Designing a minibinder against a Micrococcales metalloprotease

The target is a metalloprotease from Micrococcales, or possibly one domain of it.

Target sequence: MNESVSDVFAALVEQFHLGQTAEEAGWLIGEGLFTDQVEGTALRSLKAPGTAYNDDVLGRDPQPATMDGYVDTRDDNGGVHLNSGIPNHAFYLLAVQLGGYAWERAGRIWYDAITGSHVHTDTDFAGFAAATASAAESRYGKESEELKAVTAAWTEVGVLE

Starting binder sequence: DLLERYRYFLFKSLGPEELRELVRKARENGIEVSERMERILSVDPSGSLEDVIDSFMRRVEERNR

In silico complex, binder last:
């Protein structure tokens, strides 16, 4: 989960710096790291995992957006850098559903979940989803728009049923 | 300030070994890396991920005043 958290907050810092709403933002990680020789705009996308680059030399963005594309591998500590696209995409879905500035509600929910006692370095996607739902319920209420959006985001990416 | 937080998160997300390997592969094939990549590879990794997040969230609270 730390890789996804790092990507999420990189996106939030950029949006905060530029004054962008969730709708205005590009949701790209690592823009401009290579010159125009590389076909692609970034290394990762929260909005469309798997689409950030496609280059004849460097290959293509391997990240899945949902559990349907989950990579079960031993080479990348169980695919942590690959499968981080799934919780990344869930955050994107939450942020655009709520609208406005992503750091205000979606980012606060992630922050509350991360700083809570139930999230550790070995927490799986289902455990993190539960922590974000608990954070949203605690801050906004059991019948809140925010909790519904959190649940819908994780359902869309296939972490929740 | 915000730019350094951004680079820190990229460094932690992408991983220094993976970044260096990506740069090596690019250079072997005649692909130049940008100044932005050079700056990310030079990031001071000190501090915890949570501390940098806390610092950012405090900045968010200051704007809301």
């Amino acid at each position: 989960m730390n890789e996804s958290v790092s990507d999420v907050f990189a996106a939030l810092v950029e949006q905060f710096h530029l004054g962008q709403t969730a709708e205005e933002a590009g949701w790209l990680i690592g823009e401009g790291l290579f010159t125009d020789q590389v076909e692609g705009t970034a290394l990762r996308s929260l909005k469309a995992p798997g689409t950030a680059y496609n280059d004849d030399v460097l290959g293509r963005d391997p990240q899945p957006a949902t559990m349907d594309g989950y990579v079960d591998t031993r080479d990348d500590n169980g695919g942590v850098h690959l499968n981080s696209g799934i919780p990344n995409h869930a955050f994107y879905l939450l942020a655009v559903q709520l609208g406005g500035y992503a750091w205000e509600r979606a980012g606060r929910i992630w922050y509350d979940a991360i700083t809570g006692s139930h999230v550790h370095t070995d927490t799986d996607f289902a455990g993190f989803a539960a922590a974000t739902a608990s954070a949203a319920e605690s801050r906004y209420g059991k019948e809140s728009e925010e909790l519904k959006a959190v649940t819908a985001a994780w359902t869309e990416v296939g972490v929740l049923e | 300030d915000l730019l350094e937080r951004y680079r820190y998160f990229l460094f932690k997300s992408l991983g220094p070994e993976e970044l260096r390997e990506l740069v090596r592969k690019a250079r072997e094939n005649g692909i130049e890396v940008s100044e932005r990549m050079e700056r990310i590879l030079s990031v001071d990794p000190s501090g915890s991920l949570e501390d940098v997040i806390d610092s950012f969230m405090r900045r968010v609270e200051e704007r809301n005043r």

All structures here are computed models of the binder with its target, and every binding outcome is a prediction drawn from them, not a measurement.

1. The first step changes binder leucine 14 to methionine. In helix 1, the leucine rests against target Leu43 and Arg44. Predicted binding is essentially unchanged, so the starting design remains the parent sequence. Methionine keeps only the Leu43 contact, which suggests that another hydrophobic side chain can serve here.

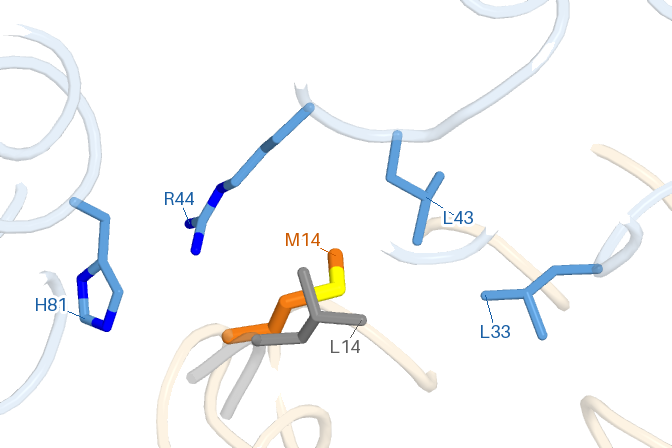
Leucine 14 to methionine, with the old side chain gray, the new one orange, and target Leu33, Leu43, Arg44 and His81 blue. Here and below, any dashes link polar atoms that lie close in one sampled model; the text counts only contacts that most of the models share.

2. This step combines leucine 14 to glutamine, glutamate 32 to alanine, methionine 57 to serine and glutamate 61 to proline. The binder's loop residue Glu32 hydrogen-bonds through its backbone to target Thr35 and Gln37. In helix 4, Met57 lies against target Arg108 and Tyr111, and Glu61 forms a salt bridge with that arginine. Computed binding goes down, and the variant is dropped. Its placement is too uncertain to read contacts, but lost packing, a lost charge pair and a helix-breaking proline could all contribute.

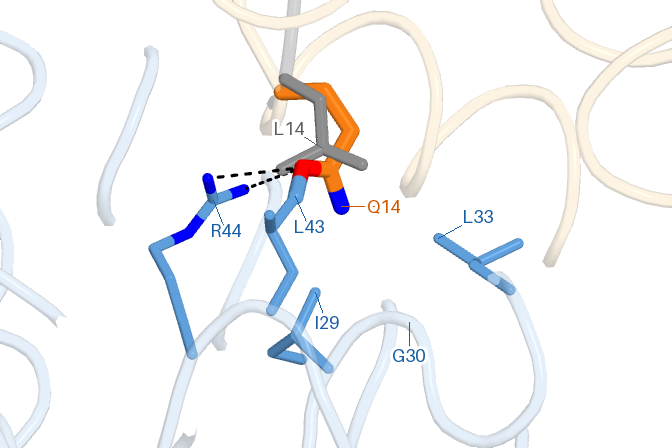
Leucine 14 to glutamine, shown with target Ile29, Leu33, Leu43 and Arg44.

3. Helix 4 receives leucine 49 to tyrosine, glutamate 50 to valine, methionine 57 to alanine and glutamate 61 to leucine. Leu49 contacts target Asn2, Glu50 grazes target Ile114, and the other two engage target Arg108. The variant is expected to be a weaker binder and is set aside. No reliable arrangement emerges. As in step 2, binder Met57 and Glu61 are both lost, which hints at their value without isolating either.

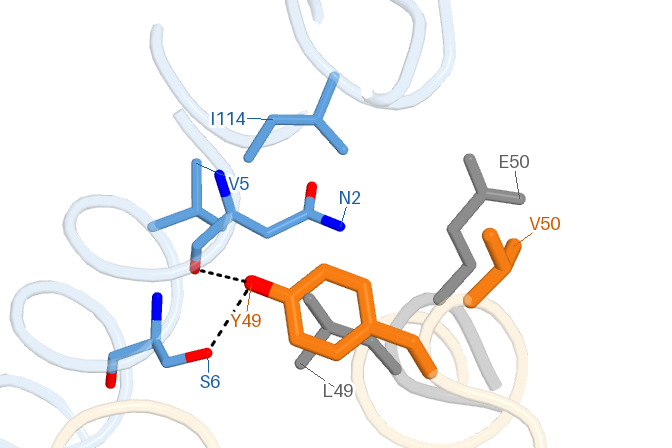
Leucine 49 to tyrosine and glutamate 50 to valine, with target Asn2, Val5, Ser6 and Ile114.

4. Next comes leucine 14 to isoleucine, at the position facing target Leu43 and Arg44. It scores about level with the parent sequence, which stays. Like methionine, isoleucine touches only Leu43, so the exact shape of this hydrophobic side chain seems to matter little.

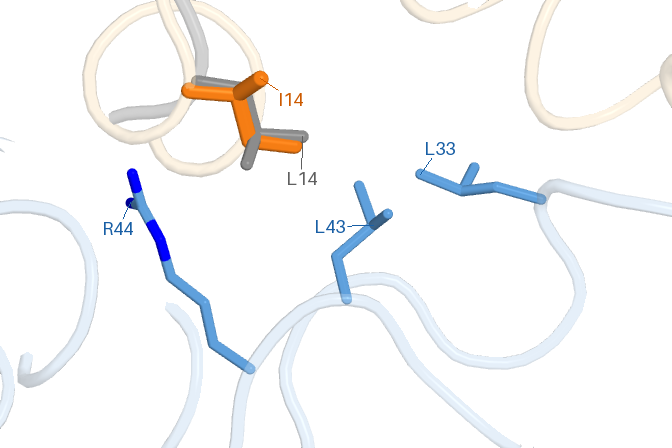
Leucine 14 to isoleucine, beside target Leu33, Leu43 and Arg44.

5. The substitution is serine 13 to glycine, in helix 1. The serine touches target Ser6 and hydrogen-bonds to target Asp7 and Arg44. Predicted binding is improved, and this becomes the parent sequence. Glycine retains only a backbone hydrogen bond to Arg44. The contacts do not explain the gain, though glycine may let the backbone settle more comfortably near the helix end.

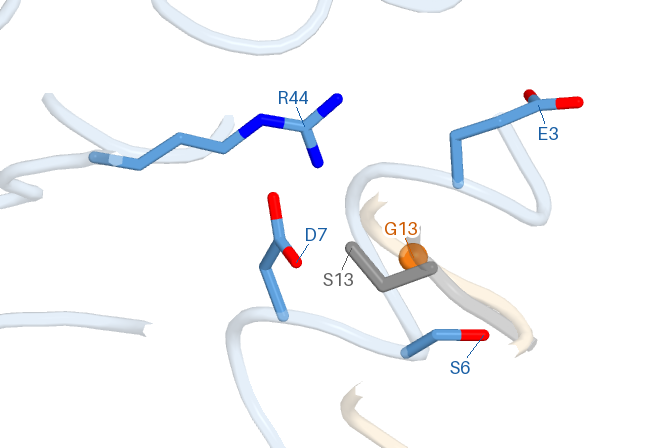
Serine 13 to glycine, near target Glu3, Ser6, Asp7 and Arg44.

6. Two helix 4 neighbors change: isoleucine 53 to valine and aspartate 54 to leucine. Ile53 sits against target Phe9 and Tyr111, and Asp54 touches and hydrogen-bonds to that tyrosine. The pair is predicted to destabilize the complex and is not kept. Both new residues retain their packing partners, but leucine cannot make the hydrogen bond. That loss, or valine's smaller volume, may be responsible.

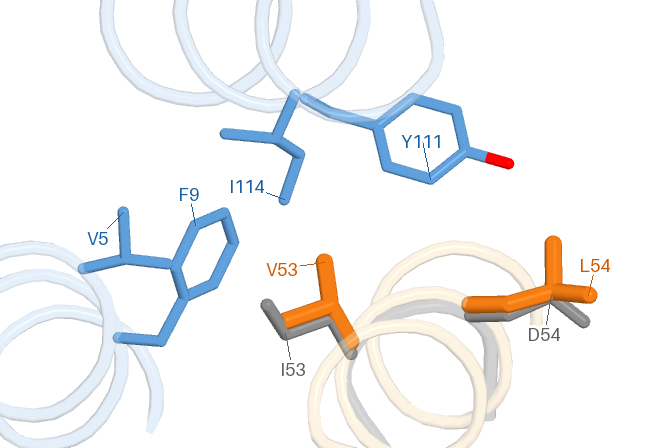
Isoleucine 53 to valine and aspartate 54 to leucine, with target Val5, Phe9, Tyr111 and Ile114.

7. This step pairs glycine 30 to phenylalanine with glutamate 50 to aspartate. The loop glycine makes a backbone hydrogen bond to target Gln37, while Glu50 now leans on target Thr115. The variant scores below the parent sequence and is discarded. Phenylalanine merely brushes Gln37, and the shorter aspartate finds no lasting partner. The loop may need glycine's backbone freedom, but the two effects cannot be separated.

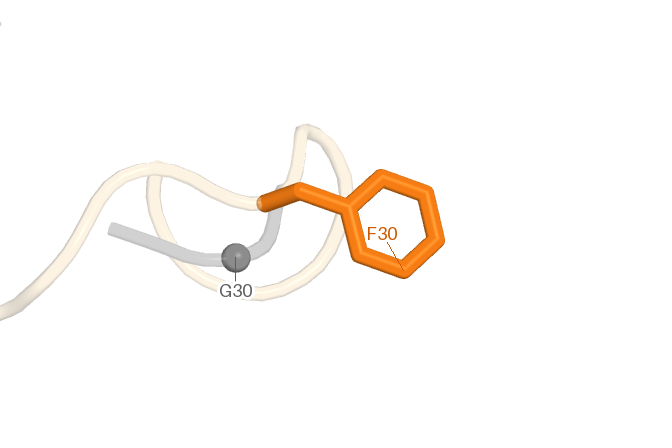
Glycine 30 to phenylalanine, with no target residue near enough to draw.

8. Here the substitutions are glutamate 18 to aspartate and glutamate 32 to leucine. Glu18, in helix 2, touches target His81 and lies near the similarly charged target Asp76. The Glu32 backbone bonds to target Thr35 and Gln37. Predicted binding is reduced, and the parent sequence stands. Leucine preserves those bonds and adds packing against Thr35, while aspartate leaves His81 but stays near Asp76. Binder Ile31 and Ser34 also lose packing, so a disturbed loop is one possible cause.

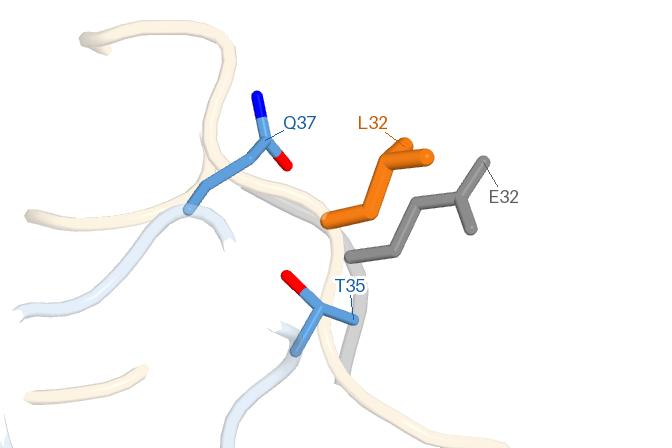
Glutamate 32 to leucine, beside target Thr35 and Gln37.

9. Helix 4 takes isoleucine 53 to tyrosine and methionine 57 to asparagine. Both original residues touch target Tyr111, with the isoleucine also reaching target Phe9 and the methionine target Arg108. Computed binding goes down, so neither is retained. The new tyrosine contacts target Val5, Phe9 and Ile114 but leaves Tyr111. Asparagine keeps Tyr111 and hydrogen-bonds to Arg108. This patch plausibly prefers the fit of the original aliphatic side chains.

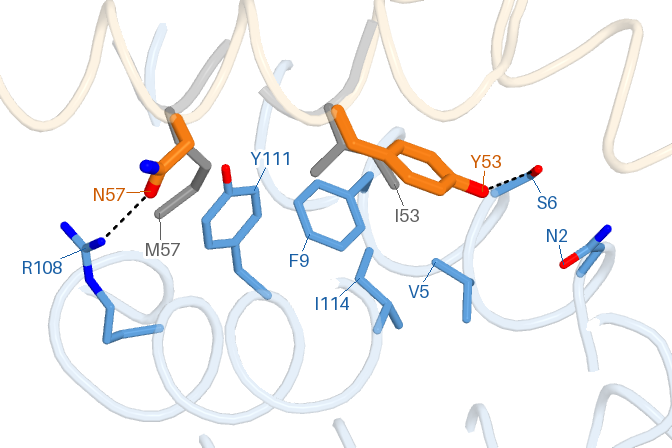
Isoleucine 53 to tyrosine and methionine 57 to asparagine, with target Val5, Phe9, Arg108, Tyr111 and Ile114.

10. A charge reversal, glutamate 18 to lysine, alters the residue beside target Asp76 and His81. Predicted binding is about the same, and the parent sequence is kept. Lysine makes no persistent contact with the target. Apparently the like-charge pairing costs little, or its removal is offset by lost packing.

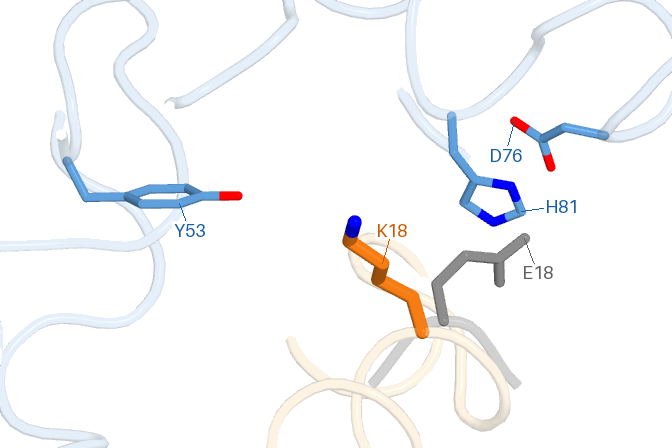
Glutamate 18 to lysine, near target Tyr53, Asp76 and His81.

11. This step joins valine 33 to serine with phenylalanine 56 to asparagine. The loop valine touches target Phe34, and Phe56, in helix 4, nestles among target Phe9, Leu12, Val13 and Phe16. The result is expected to be a much weaker binder and is dropped. It cannot be placed on the target with confidence. Small polar side chains probably cover these hydrophobic surfaces poorly, although neither substitution is tested alone.

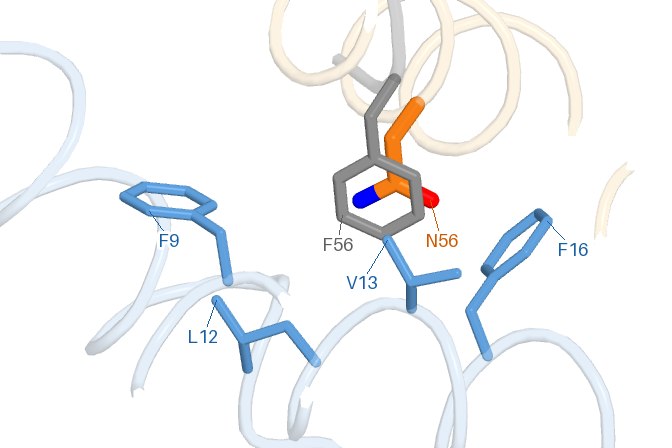
Phenylalanine 56 to asparagine, with target Phe9, Leu12, Val13 and Phe16.

12. The substitutions are leucine 10 to isoleucine in helix 1 and alanine 26 to leucine in helix 2. Leu10 only skims target Ala10, Ile29 and Gly30, while Ala26 meets target Phe34. Computed binding goes up, and both enter the parent sequence. Isoleucine adds light contacts with target Leu33, Leu43 and Arg44, and the new leucine lies against target Leu58. Together they may fit the target's hydrophobic loops more fully.

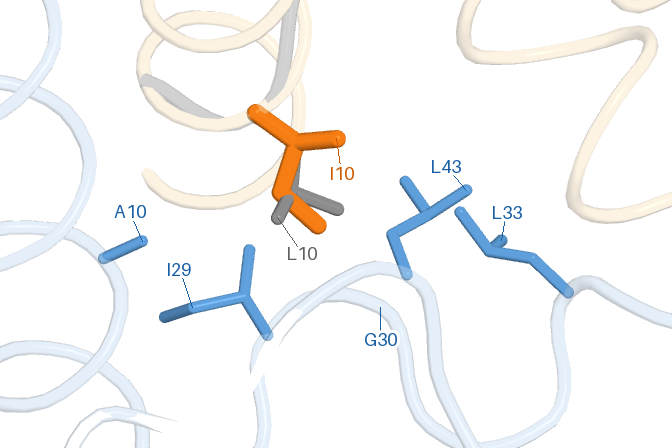
Leucine 10 to isoleucine, among target Ala10, Ile29, Gly30, Leu33 and Leu43.

13. Four substitutions arrive together: isoleucine 10 to tyrosine, leucine 14 to aspartate, leucine 22 to phenylalanine and phenylalanine 56 to tyrosine. Ile10 has its light contacts, the Leu14 backbone bonds to target His81, Leu22 in helix 2 touches target Phe34 and Leu58, and Phe56 fills its hydrophobic site. The variant scores far below the parent sequence and is discarded. Both tyrosines hydrogen-bond to the target backbone and Phe22 gains packing partners, but Asp14 lands near target Glu3. Charge repulsion, crowding or the cost of burying polar groups may outweigh the added contacts.

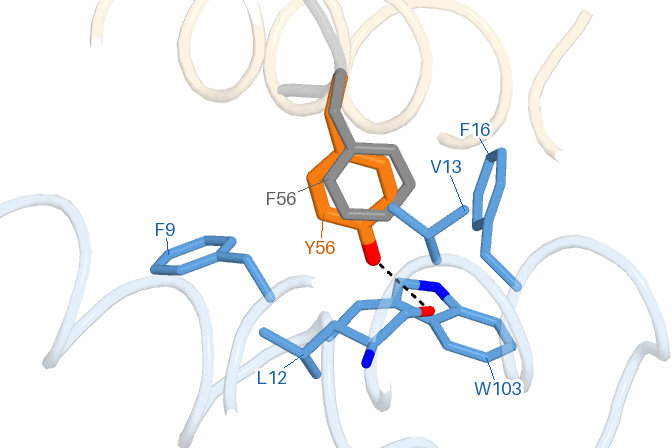
Phenylalanine 56 to tyrosine, with target Phe9, Leu12, Val13, Phe16 and Trp103.

14. This step combines tyrosine 6 to lysine with proline 45 to leucine. Tyr6, in helix 1, lies against target Ala10 and Glu14, whereas the loop proline has no stable target contact. The pair is predicted to stabilize the complex and is carried forward. Lysine touches target Val13 and forms a salt bridge with Glu14, while leucine finds no steady partner. The charge pair is the likelier explanation, though an indirect effect of the loop remains possible.

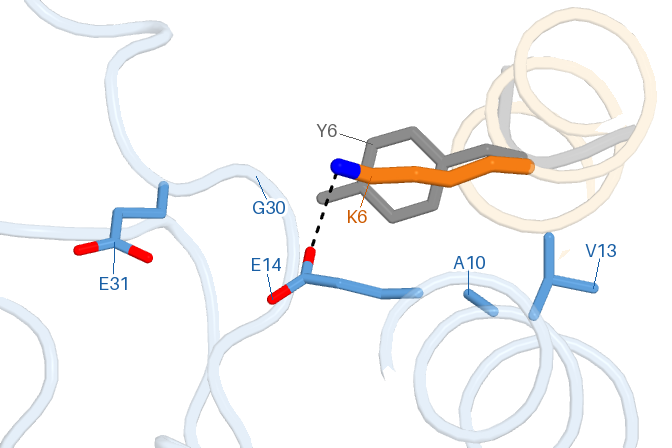
Tyrosine 6 to lysine, near target Ala10, Val13 and Glu14.

15. The substitutions are phenylalanine 11 to valine, lysine 12 to arginine, glutamate 18 to asparagine and arginine 36 to glutamate. In helix 1, Phe11 has no regular target partner and Lys12 touches target Ser6. Glu18 hydrogen-bonds to target His81 near Asp76, and Arg36, in helix 3, grazes target Glu31, Gly32 and Leu33. Predicted binding is improved, giving a new parent sequence. Binder Glu36 now rests on Leu33, Arg12 and Asn18 make only faint contacts, and Val11 still has no steady one. Better packing may help. Relief of repulsion at Asp76 is a doubtful sole cause, since step 10 also removes it without benefit.

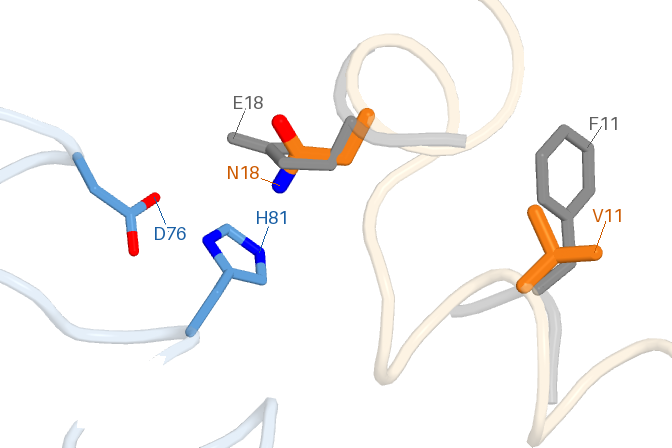
Glutamate 18 to asparagine and phenylalanine 11 to valine, with target Asp76 and His81.

16. In helix 1, arginine 5 to phenylalanine replaces a residue lying against target Val13. Computed binding hardly moves, so the arginine stays. Phenylalanine touches the same valine, suggesting that either an aromatic ring or arginine's aliphatic stem can supply this contact.

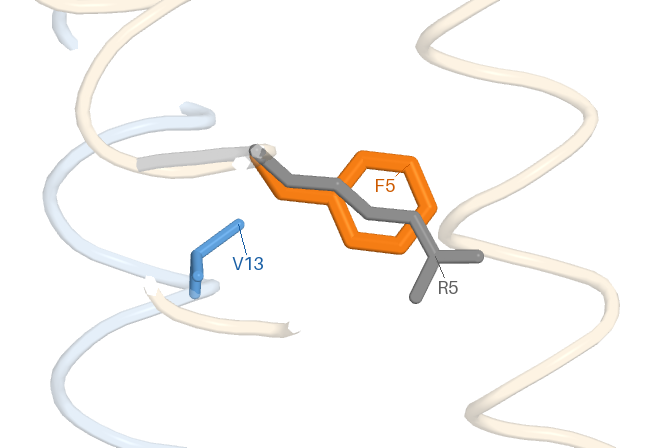
Arginine 5 to phenylalanine, beside target Val13.

The best design comes from step 15 and carries the substitutions of steps 5, 12, 14 and 15. It scores far above the starting design, and its interface is modeled with confidence.

Final binder sequence: DLLERKRYFIVRGLGPENLRELVRKLRENGIEVSEEMERILSVDLSGSLEDVIDSFMRRVEERNR

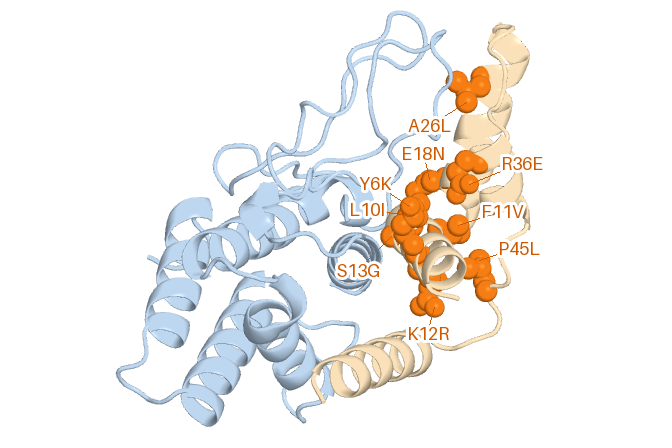
The final complex, with the target pale blue, the binder pale orange and side chains that differ from the start as orange spheres.

The predictions favor a binder that covers two hydrophobic surfaces. On the target's helices, binder Phe9 and Phe56 cover the area around target Phe9 and Val13, while the aliphatic binder residues Ile53 and Met57 meet target Tyr111. On the target's loops, binder Leu22, Leu26, Ile31 and Met37 supply nonpolar side chains for target Leu33, Phe34, Val57 and Leu58. Polar partners complete the interface: binder Lys6 for target Glu14, binder Asp54 for target Tyr111, and binder Glu61 for target Arg108.

Glycine at binder position 13 is the only gain traced to a single substitution. Position 14 accepts leucine, methionine or isoleucine, position 5 arginine or phenylalanine, and position 18 either glutamate or lysine. The warnings all come from combined substitutions and are less certain. The predictions disfavor polar replacements at binder positions 14, 33, 56 and 57, a change of size at 53, loss of the acids at 54 and 61, and a bulky residue in place of Gly30.